# Designing a minibinder for a DUF4377 protein

The target is a DUF4377 domain-containing protein from Lutibacter.

Target sequence: MKALLTFFTIISLAFGKNDQEVFTMKAIFDGFEDDTYFFTDSEDETYYIQEVTAEVTKTYDLKDIKYNGKTFNVTYETQKRIDENNEPYEVFVITKLTLVE

Starting binder: DKRELRRRVRRLKEQVRRLIDRLERRGRNSRRARISIRVLRRLRRKLVDLERDVRNGDFRDLRDLRRAFFRKVRFFRRVRRAIRKFLRRRARQ

Predicted complex (target, then binder):
Amino acid sequence: MKALLTFFTIISLAFGKNDQEVFTMKAIFDGFEDDTYFFTDSEDETYYIQEVTAEVTKTYDLKDIKYNGKTFNVTYETQKRIDENNEPYEVFVITKLTLVE
Amino acid sequence: DKRELRRRVRRLKEQVRRLIDRLERRGRNSRRARISIRVLRRLRRKLVDLERDVRNGDFRDLRDLRRAFFRKVRFFRRVRRAIRKFLRRRARQ
Repeated sequence: MKALLTFFTIISLAFGKNDQEVFTMKAIFDGFEDDTYFFTDSEDETYYIQEVTAEVTKTYDLKDIKYNGKTFNVTYETQKRIDENNEPYEVFVITKLTLVE
Repeated sequence: DKRELRRRVRRLKEQVRRLIDRLERRGRNSRRARISIRVLRRLRRKLVDLERDVRNGDFRDLRDLRRAFFRKVRFFRRVRRAIRKFLRRRARQ
């Protein structure tokens, strides 16, 4: 169907441009659970983030329980991934972390 | 006992399904809604596996099965809280 091909093409192009939206927050790290990193900001809003870059992990391995309860300045963005069925999906990725003392 | 745990796992699976349905109806296909649905679908798959383990006795200790279930309940509640806040804000826009 011509409309389905057009829709697929538009989605592919949009995925290439979505990484421009970057988010920053100051939040308490609430732990890693079930492949998910949890943060709570000053307004008691909970964020669940799927991934952390290798560069950030070299500085802060958030799977280490010692970071539970610590406050970070968190920079994260939406990135695209391809699943086992070659289908695109989106995840939130932490790209920068700074510990707040 | 195992029968009660199986009922609780099924009940949680139904709660996960209902939250996915709400996101599909009220999330306006936003990026956050799509990511949230994928997180919940992964949780649902883990609950299917847990239900199978409870039914088949693949675990040697009912205590371990109960602990696994408790972790899933805790995870679900954390995600649901965030989703409810997100959906409330979206309803006001």

Nothing here has been tested at the bench: all structures and effects on binding are a model's predictions.

## 1. R32H and L43W

On binder helix 2, R32 forms a salt bridge with target E45, and L43 grazes target D34. What do R32H and L43W do together?

Predicted binding is weaker, so the starting design remains the current lead. H32 rests on target Y48 and W43 hydrogen-bonds to D34, perhaps too little to repay the lost salt bridge.

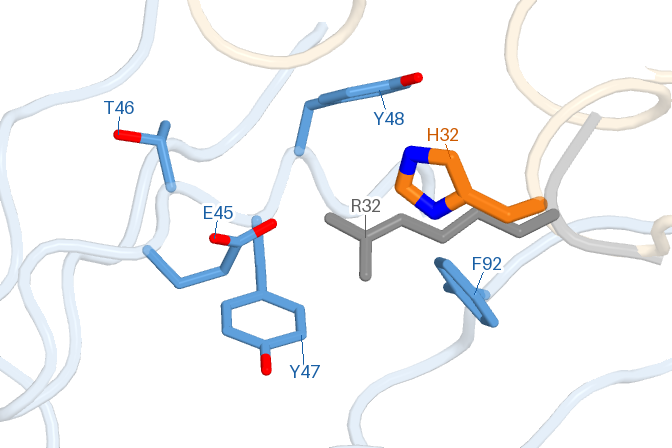
R32H near target E45, Y48 and F92, with the old side chain gray, the new one orange and target residues blue. Throughout, dashed lines are the polar contacts of just the one model drawn; the description keeps to bonds found in a majority of the models.

## 2. R32K

How does R32K alone affect that pairing with target E45?

The mutant ranks about the same and is set aside. K32 keeps the salt bridge and reaches target Y48 and the T46 backbone, suggesting that either positive side chain serves.

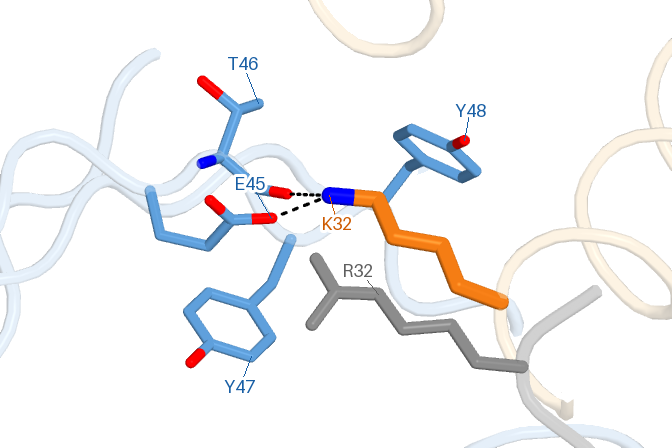
R32K with target E45, T46, Y47 and Y48.

## 3. R34H and S36Q

On helix 2, R34 pairs with target E90, while S36 hydrogen-bonds to target Y48. What follows from R34H with S36Q?

The pair is predicted to improve binding, and this mutant becomes the current lead. Q36 keeps the bond to Y48, while H34 has no lasting partner. These contacts do not explain the gain.

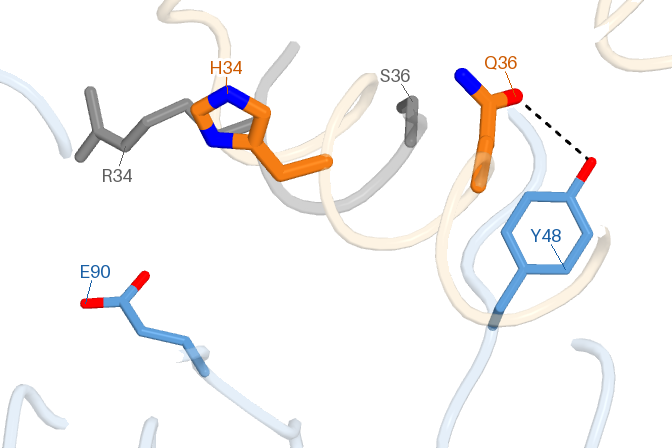
S36Q and R34H with target Y48 and E90.

## 4. F75N

F75, on helix 3, lies against target E33, D34 and F38. What happens with F75N?

By the model, this mutant is far less likely to bind, and it is dropped. It cannot be placed reliably on the target. Small, polar asparagine probably cannot replace the ring's hydrophobic packing.

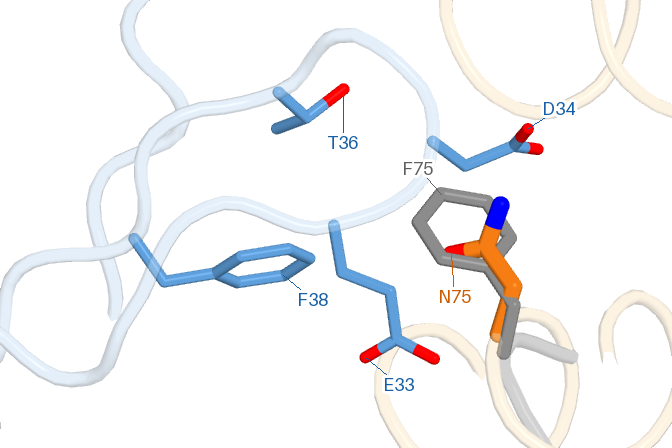
F75N laid onto the earlier pose, with target E33, D34, T36 and F38.

## 5. R38Y and F86S

R38 on helix 2 leans on target Y89, and F86 on helix 3 has no persistent contact. How does R38Y with F86S fare?

It ranks higher and takes over as the current lead. Y38 spreads across target Q50, Y89 and V91, and S86 hydrogen-bonds to target E45. Either the broader packing or the new bond could be responsible.

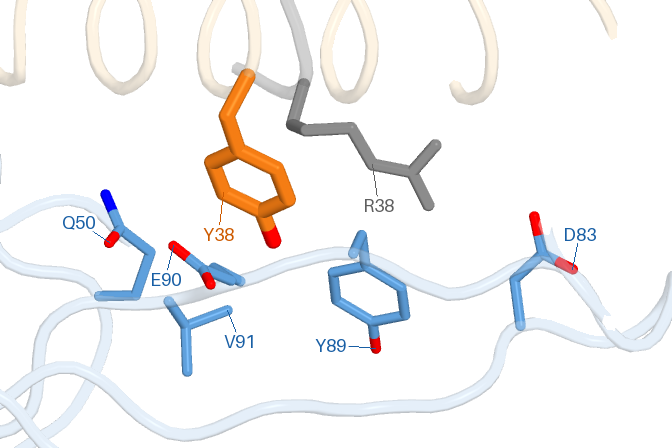
R38Y with target Q50, Y89 and V91.

## 6. F75L

Binder F75 now touches target E33, D34, T36 and F38. Does F75L make a difference?

Predicted binding hardly moves, and F75 stays. Leucine still reaches E33, D34 and F38, so this site seems to need hydrophobic bulk rather than a ring specifically.

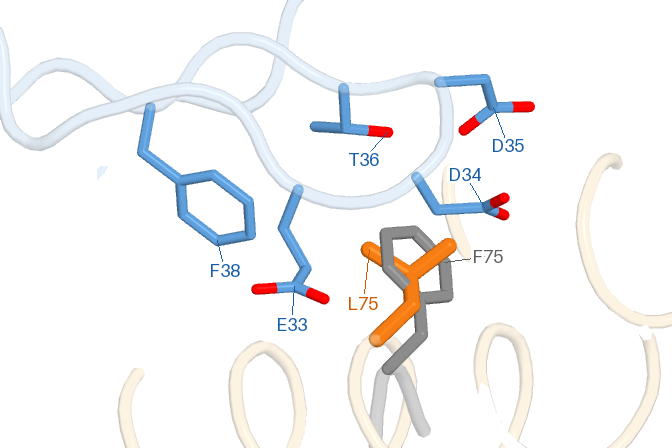
F75L with target E33, D34, T36 and F38.

## 7. F75N and R78Y

Beside F75's patch, binder R78 pairs with target E33, bonds to the D30 backbone and lies on F38. What comes of combining F75N and R78Y?

The result is a far poorer predicted binder with no trustworthy placement, and it is discarded. F75N already had this effect alone, so the role of R78Y is unknown.

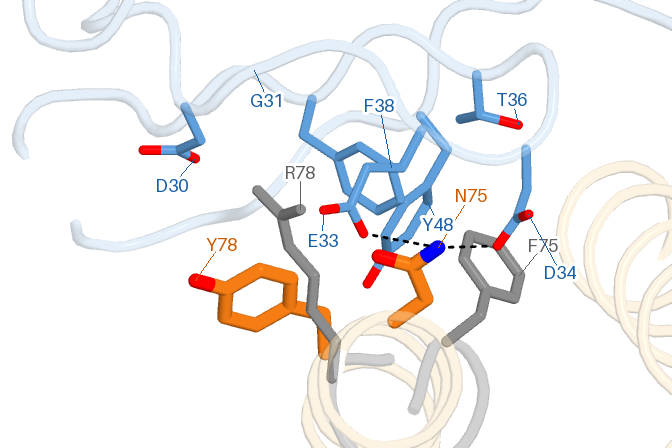
F75N and R78Y with target D30, E33, D34 and F38.

## 8. R31Y and S86D

R31 on helix 2 rests on target F23 and F92, and binder S86 bonds to target E45. Where do R31Y and S86D leave the design?

It ranks far lower, and neither is kept. Y31 touches target T78 and F92 but leaves F23, while D86 puts a negative charge near E45. Repulsion is a plausible cause, though the two effects cannot be separated.

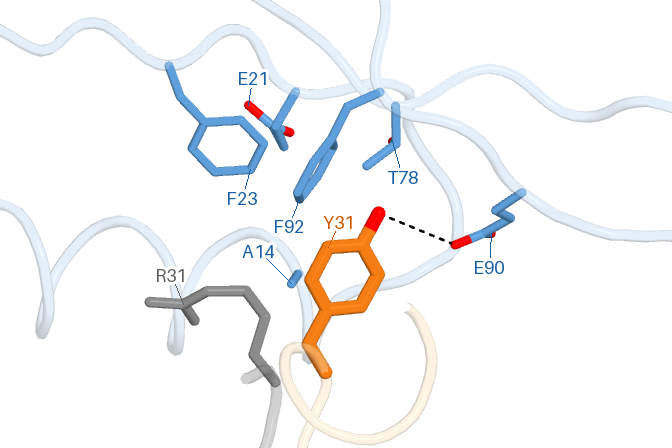
R31Y with target F23, T78 and F92.

## 9. V39N

V39 on helix 2 sits against target Y48. What is the effect of V39N?

It is predicted to impair binding severely, so V39 stays. N39 still touches Y48 and even hydrogen-bonds to its backbone and to target Q50. Those bonds may not cover the cost of stripping water from an amide.

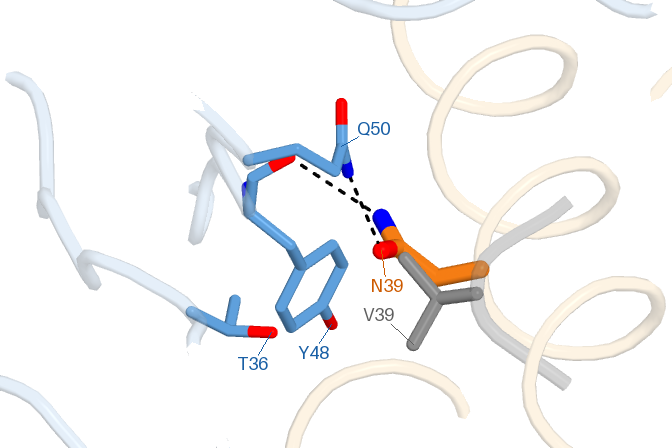
V39N with target T36, Y48 and Q50.

## 10. K72R and F75Y

On helix 3, K72 pairs with target D34, and F75 covers target E33, D34, T36 and F38. How do K72R and F75Y compare?

They rank about level with the current lead, which stands. R72 keeps the salt bridge, and Y75 keeps the packing while adding a hydrogen bond to T36. Both appear to do their predecessors' jobs.

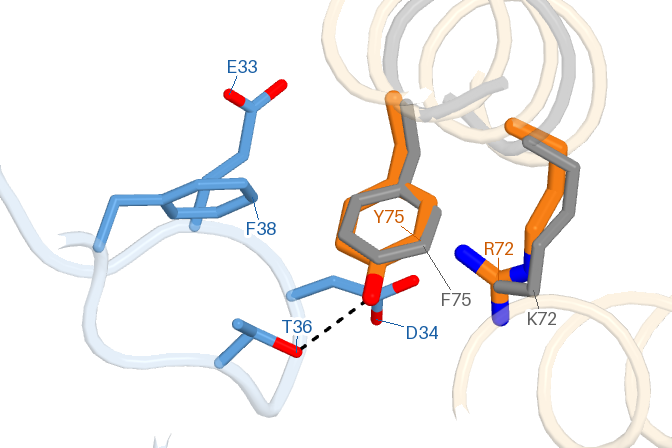
F75Y and K72R with target E33, D34, T36 and F38.

## 11. R42V

R42 on helix 2 hydrogen-bonds to the backbone of target D35. What does R42V bring?

Predicted binding is stronger, making this mutant the current lead. V42 has no regular contact, but binder R31 gains packing and a hydrogen bond with target Y76, and binder H34 meets target F92. The benefit may be indirect, through how the helix settles.

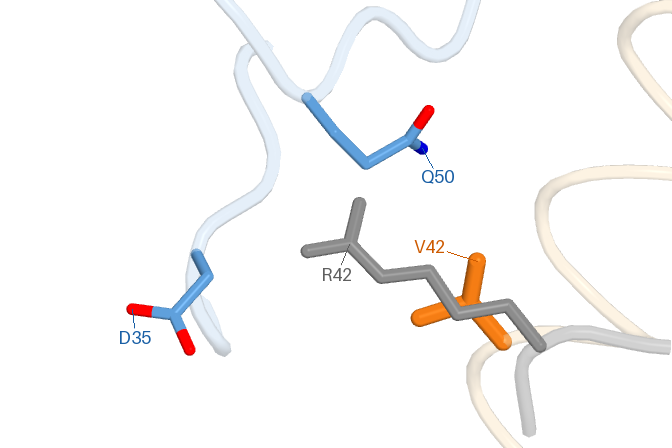
R42V with target D35 and Q50.

## 12. Y38N

Binder Y38 lies across target Q50, Y89 and V91. What changes with Y38N?

The ranking is much the same, and Y38 is retained. N38 hydrogen-bonds to target Q50 and the E90 backbone and touches F92. Polar bonds seem able to stand in for ring packing here.

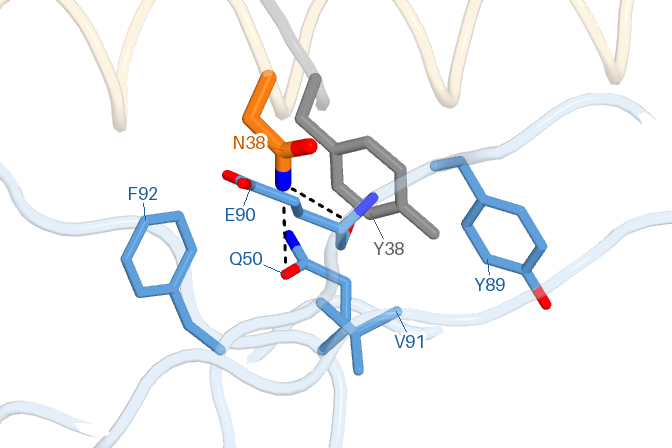
Y38N with target Q50, Y89, E90, V91 and F92.

## 13. R71K and V79I

On helix 3, R71 skims target E33, and V79 nestles against target F38 and Y48. Do R71K and V79I shift the prediction?

Not appreciably, so neither is adopted. K71 remains marginal and I79 meets the same rings, suggesting room for a slightly larger hydrophobic group.

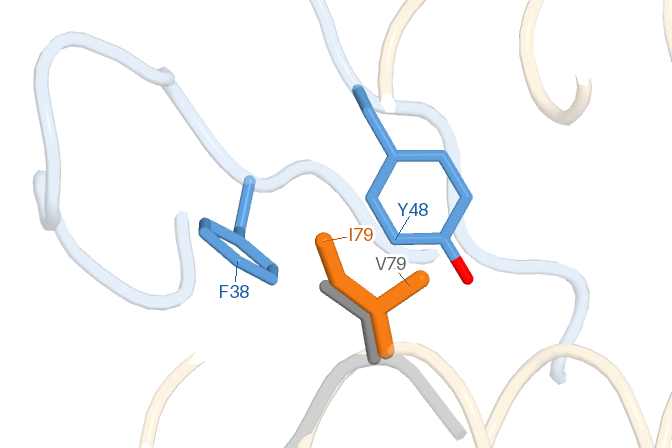
V79I with target F38 and Y48.

## 14. R31A and I83K

Binder R31 now contacts target F23, Y76 and F92, while I83 on helix 3 brushes target Y48. What about R31A with I83K?

Predicted binding is far weaker, and the mutant is dropped. No dependable complex emerges. Alanine may be too short for the aromatic cluster, lysine may disturb a hydrophobic spot, or both.

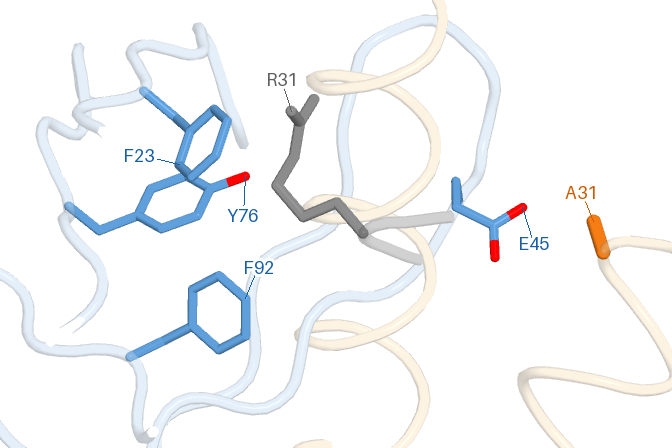
R31A laid onto the earlier pose, with target F23, Y76 and F92.

## 15. Q36A and R74A

Binder Q36 now hydrogen-bonds to target E45, and R74 on helix 3 pairs with target E33. How does the design respond to Q36A and R74A?

It ranks far below the current lead, which stands. A36 touches target Y48, A74 scarcely reaches E33, and binder R31 leaves target Y76. Losing either polar link could contribute.

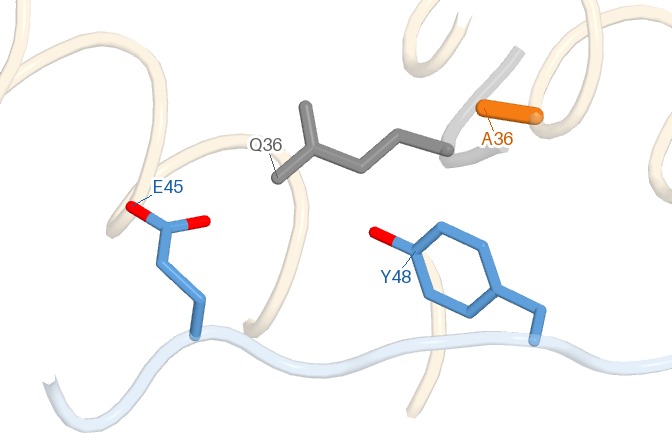
Q36A with target E45 and Y48.

## 16. Q36Y and I83W

With binder Q36 bonded to target E45 and I83 at the edge of target Y48, what do Q36Y and I83W do?

The model finds this mutant much less likely to bind, and it is discarded. Its position on the target is uncertain. The large rings may crowd the interface, but neither can be singled out.

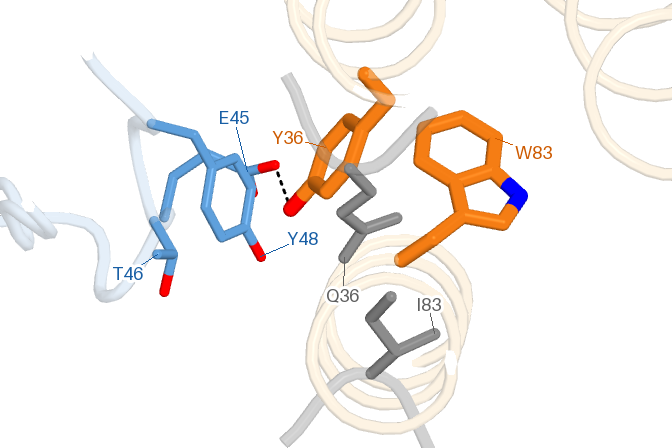
Q36Y and I83W with target E45, T46 and Y48.

## 17. R74A and R90H

On helix 3, R74 forms a salt bridge with target E33, while R90 has no settled partner. What results from R74A with R90H?

Predicted binding is essentially unchanged, and neither is kept. A74 loses the bridge, and H90 hydrogen-bonds to target E45. This points toward Q36A as the trouble in mutant 15, although H90 could be compensating here.

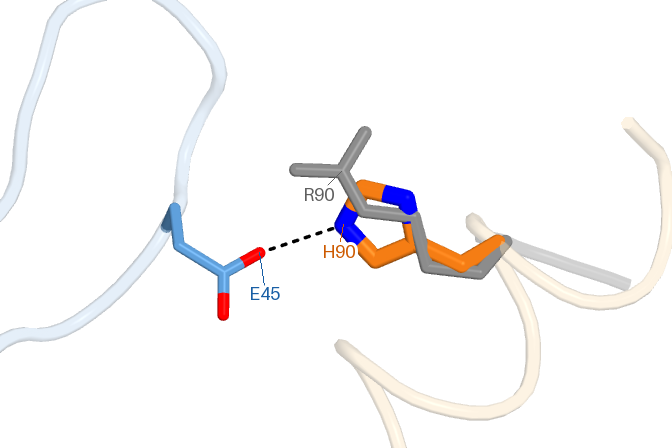
R90H near target E45, with the old binder laid onto the new pose.

## The final design

Mutant 11 is the best overall. It carries R34H, S36Q, R38Y, R42V and F86S and is a far better predicted binder than the start, with a confidently modelled interface.

Final binder: DKRELRRRVRRLKEQVRRLIDRLERRGRNSRRAHIQIYVLRVLRRKLVDLERDVRNGDFRDLRDLRRAFFRKVRFFRRVRRAIRKSLRRRARQ

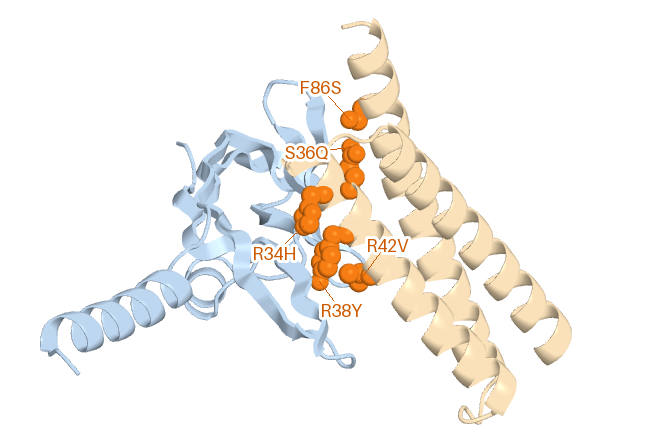
The final complex, with the target pale blue, the binder pale orange and side chains that differ from the start as orange spheres.

## What this target wants

The predictions favor hydrophobic side chains over target F38 and Y48. Binder position 75 accepts phenylalanine, leucine or tyrosine, 79 accepts valine or isoleucine, and 39 suits valine. Avoid asparagine at 39 or 75.

Around this core, they favor positive or hydrogen-bonding groups facing the target's acids: binder K46, K72 and R78 toward target E33 to D35, and binder Q36, K85, S86 and R89 toward target D44 and E45. Binder R31 lies on target F23, Y76 and F92. Position 38 takes tyrosine or asparagine, and valine outranks arginine at 42.

Paired substitutions give less certain warnings: the predictions disfavor designs with alanine or tyrosine at binder positions 31 or 36, lysine or tryptophan at 83, or an acid at 86 beside target E45.